Side-chain preferences of a minibinder against ribosomal protein uS9

The target was uS9, a protein of the small ribosomal subunit. The site was a mostly helical surface, with a hydrophobic patch bordered by charged side chains.

Target sequence: MATQAVQVFGKKKNATAVARCVQGKGLIKVNGVPLKLYAPEILRAKLYEPILLLGTDKFAEVDIRLKVSGGGHVSQVYAVRQAIAKAIVAYYAKYVDEHSKNTLKTALIQFDRTLLVADPRRCEPKKFGGKGARSRFQKSYR

The starting minibinder, 79 residues long: DPALERMIERNFNEWRNFLRYFMGGDDDVSEEDALFVIAVFLRIHRFRLRKLLGPEVSEGRIDREVAAMRRRMIRVIRQ

Here is the predicted structure of the unmutated complex.
């Protein structure tokens, strides 16, 4: 039987989460355990965000199995939540339609960009020649 | 406002479905776990209220709607 599947990954610091999303019945497991048992209660909130934001109906027809390694517990949770978000977006892009995929992607980015974008370029990403002197320059009032 | 009422009911139902299918599928959801889920959901509800009502909506209006949803959710988990 041909299986509709996508594989994506999420990363945070040294943590890497690999997600395989297949057609299924709404199962989400991390390292073999159900999502609600995976992490300390306080961190589980971050794992629930993509599911609550998009609605359980978007996840009802897929199974998502994740393996996460590396980093600490906090980094692993962020890697897993990113992998979950990327997986559902990729599955919809490949097996549903582009319009539905764009709807999911837009909702995720508007709520929290780190669900799909792992880049921590908060200050001076990719800027090359100007970082030294300008970063020491104290800004005065205009 | 019918669009606001529809969004409120949809958000409430999505919260109940999450508890039912992801938190209590094997056993009853603990009140502590349910309160964590409420907190996450209220942040999402506030975000959706801002989108629907626009950037000029007062924080007081947003706070009242969020508080009303919170009271409704707590009543459900304590029944």
């Amino acid at each position: 039987m041909a299986t509709q599947a996508v594989q994506v990954f999420g990363k945070k610091k040294n943590a890497t989460a690999v997600a395989r999303c297949v057609q299924g019945k709404g199962l989400i497991k991390v390292n073999g355990v159900p999502l609600k048992l995976y992490a300390p209660e306080i961190l589980r909130a971050k794992l629930y965000e993509p599911i609550l934001l998009l609605g359980t109906d978007k996840f009802a027809e897929v199974d998502i199995r994740l393996k996460v390694s590396g980093g600490g517990h906090v980094s692993q949770v962020y890697a897993v939540r990113q992998a979950i978000a990327k997986a559902i977006v990729a599955y919809y892009a490949k097996y549903v339609d582009e319009h539905s995929k764009n709807t999911l992607k837009t909702a995720l980015i508007q709520f929290d960009r780190t669900l799909l974008v792992a880049d921590p370029r908060r200050c001076e990403p990719k800027k090359f020649g100007g970082k030294g002197a300008r970063s020491r320059f104290q800004k005065s009032y205009r | 406002d019918p669009a606001l009422e529809r969004m409120i009911e949809r958000n409430f139902n999505e919260w109940r479905n999450f508890l039912r299918y992801f938190m209590g599928g094997d056993d009853d959801v603990s009140e502590e776990d349910a309160l964590f889920v409420i907190a996450v959901f209220l942040r999402i509800h506030r975000f959706r209220l801002r989108k629907l009502l626009g950037p000029e909506v007062s924080e007081g209006r947003i706070d009242r709607e969020v508080a009303a949803m919170r009271r409704r959710m707590i009543r459900v988990i304590r029944q």

All structures and binding changes described here were computed, and none was measured in the lab. Each round made substitutions in the template, meaning the best design up to that point.

Round 1 made R48N in the binder's second helix, and binding was expected to stay level. Arg48 had hydrogen-bonded to the backbone of target Leu53, whereas asparagine found no lasting partner. New hydrogen bonds from binder Glu14 to target Thr56 may have compensated. The template was unchanged.

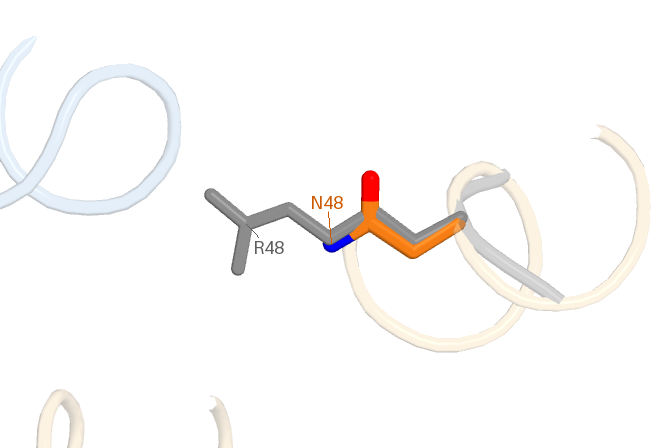
R48N, with the old binder overlaid on the new pose, the old side chain gray and the new orange; target residues, blue elsewhere, are too distant to appear. These views use one predicted model apiece and draw its polar contacts as dashes; a bond that most other predictions lack is treated as absent in the text.

Round 2 tried F22L, I44T, R48N and E65Y together, and modelled binding dropped. Binder Phe22 had rested against target Ile28, Ile51 and Thr56, and binder Ile44 against target Leu52, Leu53 and Phe111, while binder Glu65 had no regular contact. The variant could not be placed reliably and was discarded. A polar threonine facing that hydrophobic patch was a plausible cause, though not isolated.

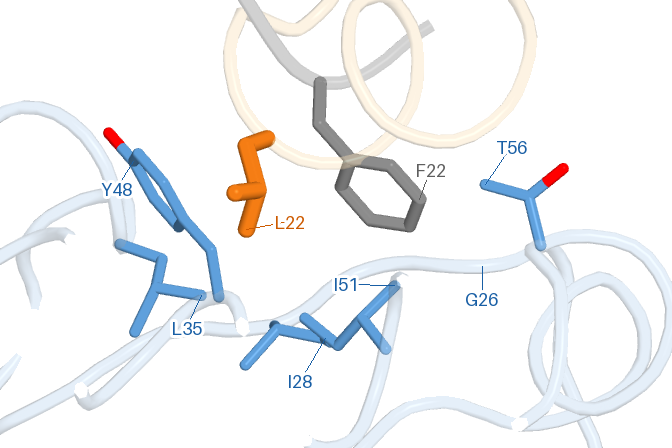
F22L, overlaid on the earlier pose, near target Ile28, Tyr48, Ile51 and Thr56.

Round 3, E14V, amounted to a neutral change in predicted binding. In the first helix, Glu14 had sat near the like-charged target Asp57. Valine removed that charge but only grazed target Leu52 and Gly55, and it was not kept.

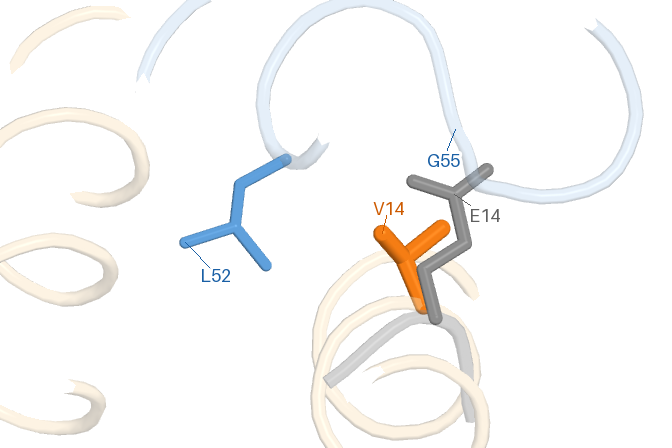
E14V beside target Leu52 and Gly55.

In round 4, the variant with E32Q, R43Y, I44M and F47N lost predicted affinity. Binder Glu32 had lain against target Glu41, binder Arg43 had formed a salt bridge with target Glu49, and binder Ile44 and Phe47 had both touched target Phe111. No dependable pose emerged, so the loss could not be apportioned, and the template stood.

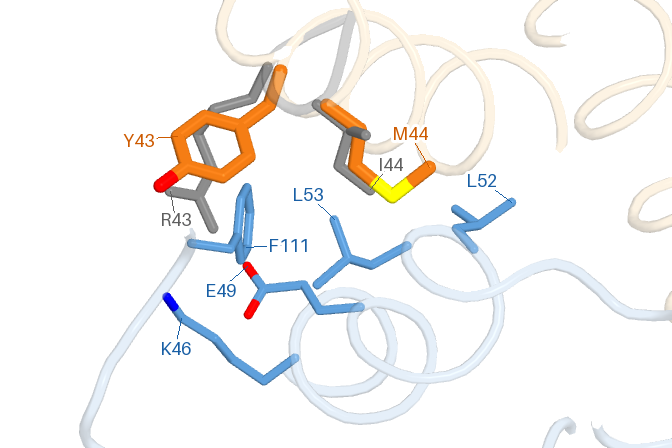
R43Y and I44M, overlaid on the earlier pose, with target Lys46, Glu49, Leu52, Leu53 and Phe111.

With E14D in round 5, binding was expected to match the template, which was retained. The shorter acid still sat near target Asp57. Together with the valine result, this suggested that repulsion here mattered little.

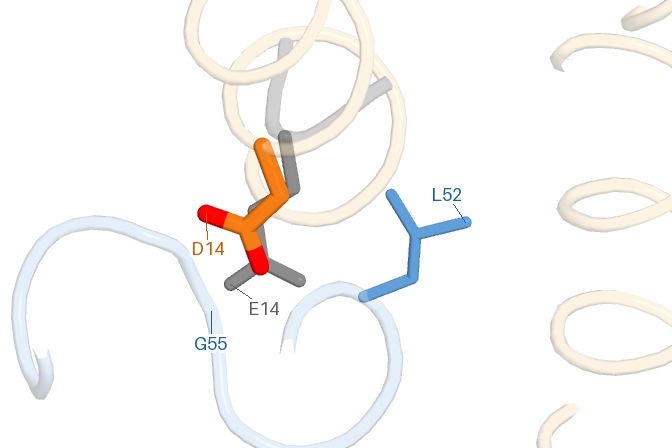
E14D beside target Leu52 and Gly55.

Round 6 tried F36Q in the second helix, and modelled binding rose. Phenylalanine had leaned on target Glu41, while glutamine lay against target Ile42. Binder Ser30 gained a hydrogen bond to target Glu41 and binder Arg43 a salt bridge to target Asp112, although binder Met23 lost its backbone bond to target Lys36. A polar side chain probably suited this charged edge better than an aromatic ring. The variant became the template.

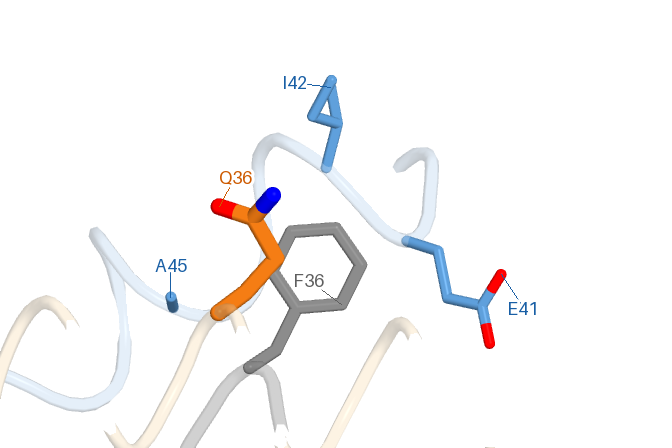
F36Q with target Glu41, Ile42 and Ala45.

Round 7, I44L, was a large predicted setback and was dropped. Isoleucine had nestled among target Leu52, Leu53 and Phe111, but with leucine the binder had no convincing placement. Since the two are alike in size and hydrophobicity, the patch apparently depended on isoleucine's branching near the backbone.

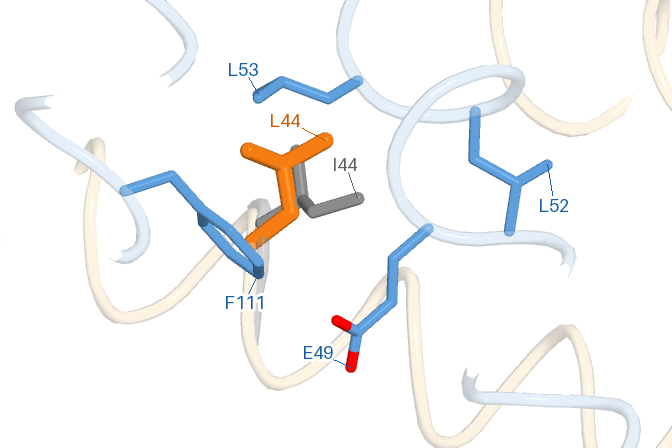
I44L with target Glu49, Leu52, Leu53 and Phe111.

The I44N variant of round 8 lost much of its predicted affinity and was also rejected. Its pose was uncertain, but burying an amide against the same hydrophobic residues would presumably cost hydrogen bonds to water without replacing them.

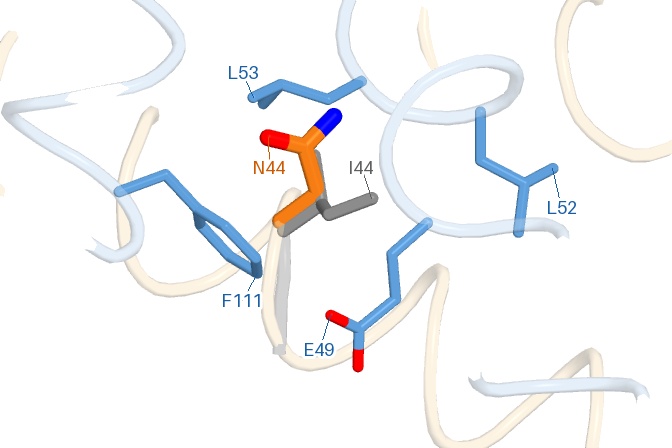
I44N, overlaid on the earlier pose, facing target Glu49, Leu52, Leu53 and Phe111.

Once F18M was made in round 9, binding was expected to fall far below the template. From the first helix, Phe18 had covered target Tyr48, Ile51 and Leu52. Methionine gave no trustworthy pose, perhaps because a flexible chain could not replace a broad, rigid ring. Phenylalanine stayed.

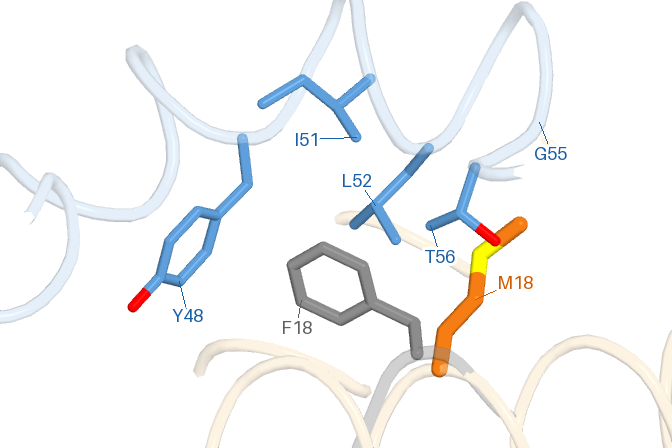
F18M near target Tyr48, Ile51 and Leu52.

Round 10 tried Y21T, V37M, F47N and R48I, and modelled binding dropped steeply. Binder Tyr21 had no persistent contact, but the other three positions had engaged the target: 37 at Tyr48, 47 at Gln110 and Phe111, and 48 at the Leu53 backbone. The complex was too uncertain to single out a cause, and none of the substitutions was kept.

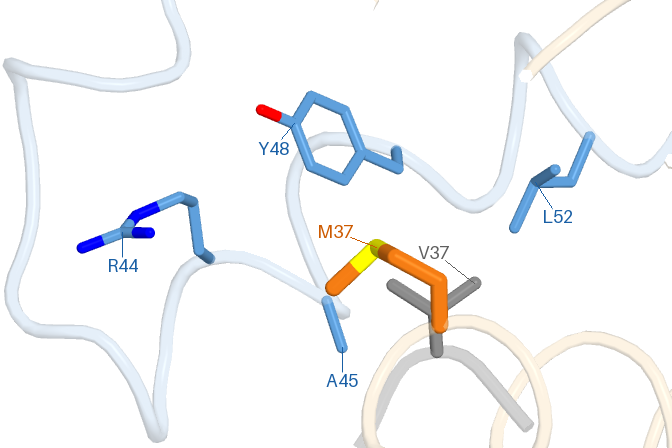
V37M with target Arg44, Ala45, Tyr48 and Leu52.

Round 11, I44R, came out as a large computed setback, leaving the template in place. The binder found no reliable position, probably because a long, charged side chain fitted poorly where isoleucine had met target Leu52, Leu53 and Phe111.

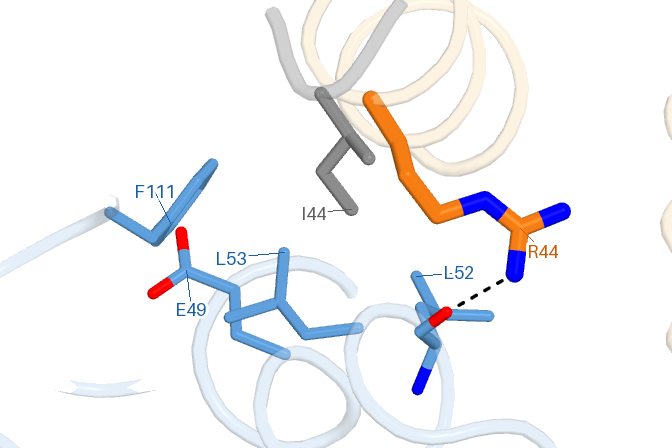
I44R with target Glu49, Leu52, Leu53 and Phe111.

The F47I variant of round 12 kept its predicted affinity but was not adopted. Like phenylalanine, isoleucine lay against target Gln110 and Phe111, so an aromatic ring seemed unnecessary. The salt bridge from binder Arg43 to target Asp112 disappeared without evident cost.

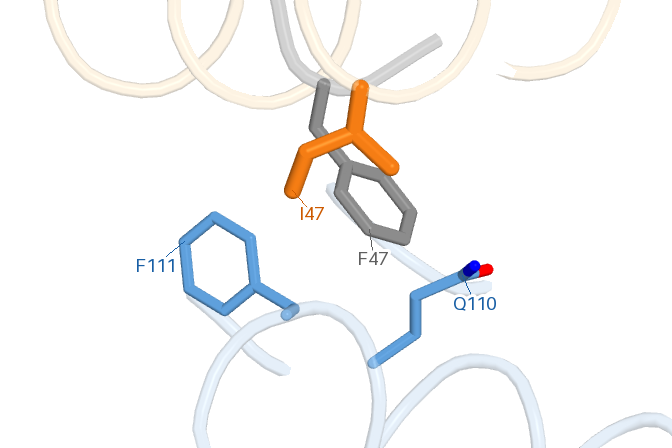
F47I beside target Gln110 and Phe111.

With D33E in round 13, binding was expected to increase. Both acids, in the second helix, touched target Glu41 and formed a salt bridge with target Arg44, but glutamate also packed against that arginine, likely helped by its extra methylene. Binder Phe47 additionally reached target Leu53, while the bridge to target Asp112 was lost. This became the template.

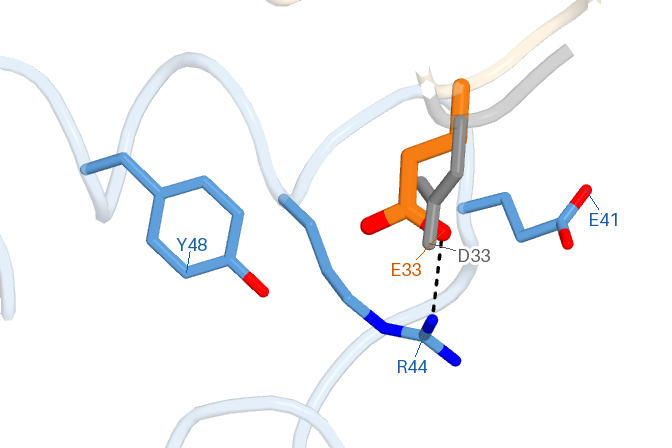
D33E with target Glu41, Arg44 and Tyr48.

Round 14 tried F22L, G24S, E32R and M73L, and modelled binding held steady. Leu22 preserved contact with target Tyr48 but not Ile51. Ser24 brushed target Lys36, Arg32 only skimmed target Glu41 and Ile42 despite its reversed charge, and binder position 73 remained unengaged. The bridge to target Asp112 returned as some packing elsewhere went, and the set was not carried forward.

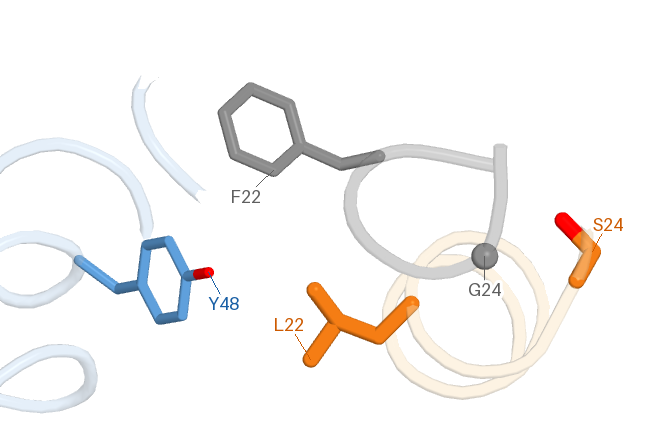
F22L and G24S near target Tyr48, with the old binder overlaid on the new pose.

Round 15, V40W, was a predicted setback. Valine had fitted against target Ala45, Glu49 and Leu52, whereas tryptophan lay over target Arg44, Ala45 and Tyr48. Binder Ser30 and Glu33 lost their contacts with target Glu41, suggesting that the bulky ring displaced that end of the helix. Valine was retained.

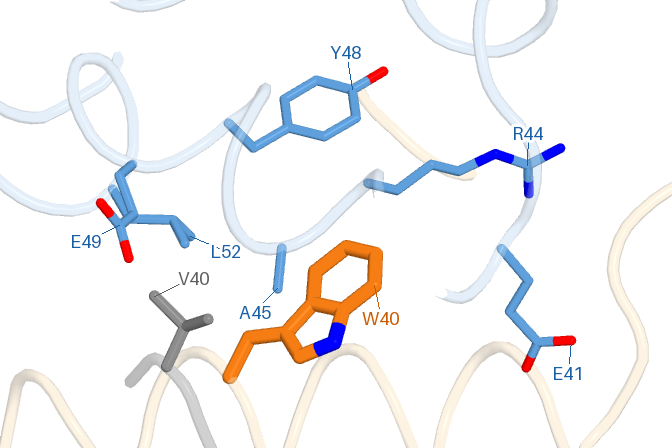
V40W among target Glu41, Arg44, Ala45, Tyr48, Glu49 and Leu52.

The F41M variant of round 16 gained predicted affinity and became the template. Both side chains reached from the second helix to target Leu52, so the contacts did not explain the gain. Methionine may simply have settled more easily.

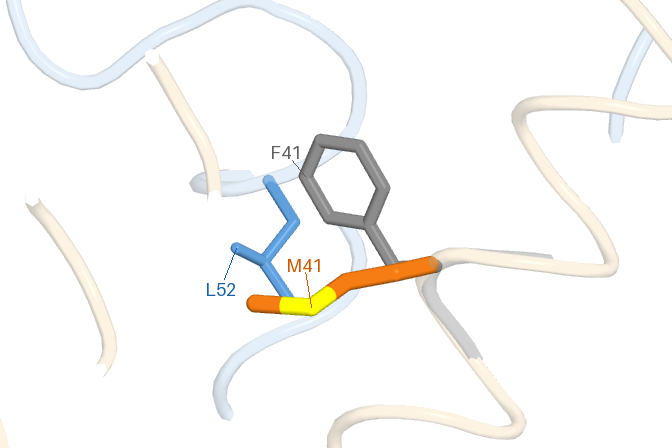
F41M beside target Leu52.

Once F47T was made in round 17, binding was expected to decrease. Phenylalanine had spanned target Leu53, Gln110 and Phe111, and threonine held none of them, although binder Val37 picked up target Leu52. Given the earlier tolerance of isoleucine, the position seemed to need a sizeable hydrophobic group. The template kept phenylalanine.

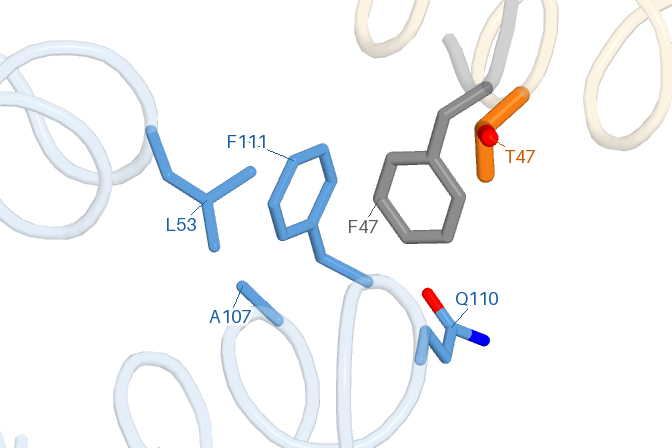
F47T with target Leu53, Ala107, Gln110 and Phe111.

Round 18 tried F22L alone, and modelled binding was unchanged. Leucine kept both the packing against target Tyr48 and the backbone hydrogen bond to target Lys36. The backbones of binder Tyr21 and Gly24 also bonded to that lysine, without apparent benefit, and the template stood.

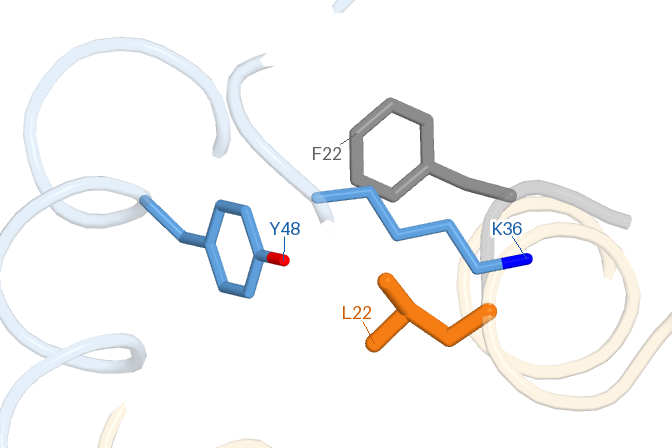
F22L with target Lys36 and Tyr48.

Round 19 combined F22L, D28A, Q36R and R48M, and the result was a predicted improvement. Leu22 added packing against target Lys36, which Ala28, at a previously unengaged loop position, lightly touched. Arg36 kept glutamine's contact with target Ile42, and Met48 exchanged a hydrogen bond to target Leu53 for a glancing contact. The backbones of binder Gly24 and Asp27 gained bonds to target Lys36, so a better-seated loop may have helped, but no single substitution could be credited. All four were kept.

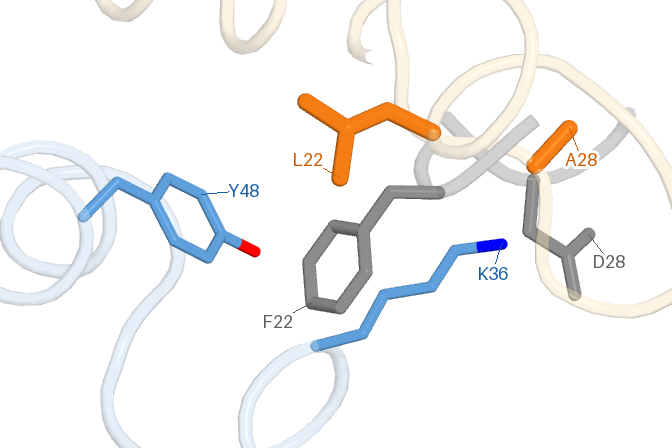
F22L and D28A near target Lys36 and Tyr48, with the old binder overlaid on the new pose.

That variant was the best of the series, with a confidently modelled interface and far better predicted binding than the start. It differed from the start by F22L, D28A, D33E, F36R, F41M and R48M.

Its sequence: DPALERMIERNFNEWRNFLRYLMGGDDAVSEEEALRVIAVMLRIHRFMLRKLLGPEVSEGRIDREVAAMRRRMIRVIRQ

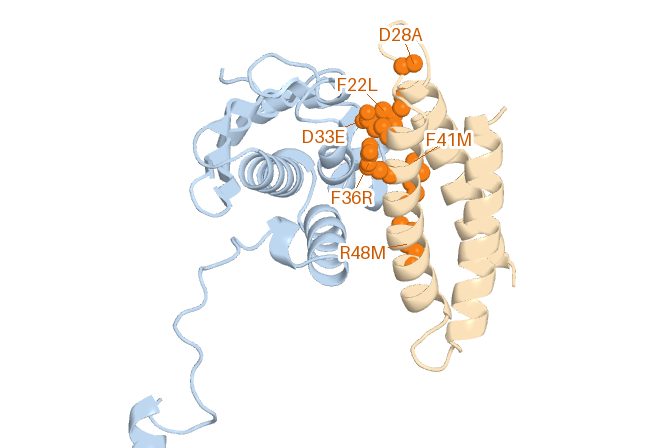
The final complex, with the target pale blue, the binder pale orange and side chains that differ from the start as orange spheres.

Overall, the predictions favored a closely fitted hydrophobic center. On the binder, that meant isoleucine at 44 against target Leu52, Leu53 and Phe111, phenylalanine at 18 against target Tyr48 and Leu52, a compact valine at 40, methionine at 41, and phenylalanine or isoleucine at 47. Around the rim they favored glutamate at 33 to pair with target Arg44 and a long polar side chain at 36. The best design also kept binder Arg43 paired with target Glu49 and offered loop backbone to target Lys36, while binder positions 14, 22 and 48 tolerated change. The predictions argued against polar, charged or even differently branched replacements for binder Ile44, and against methionine at 18, tryptophan at 40 or a small polar residue at 47.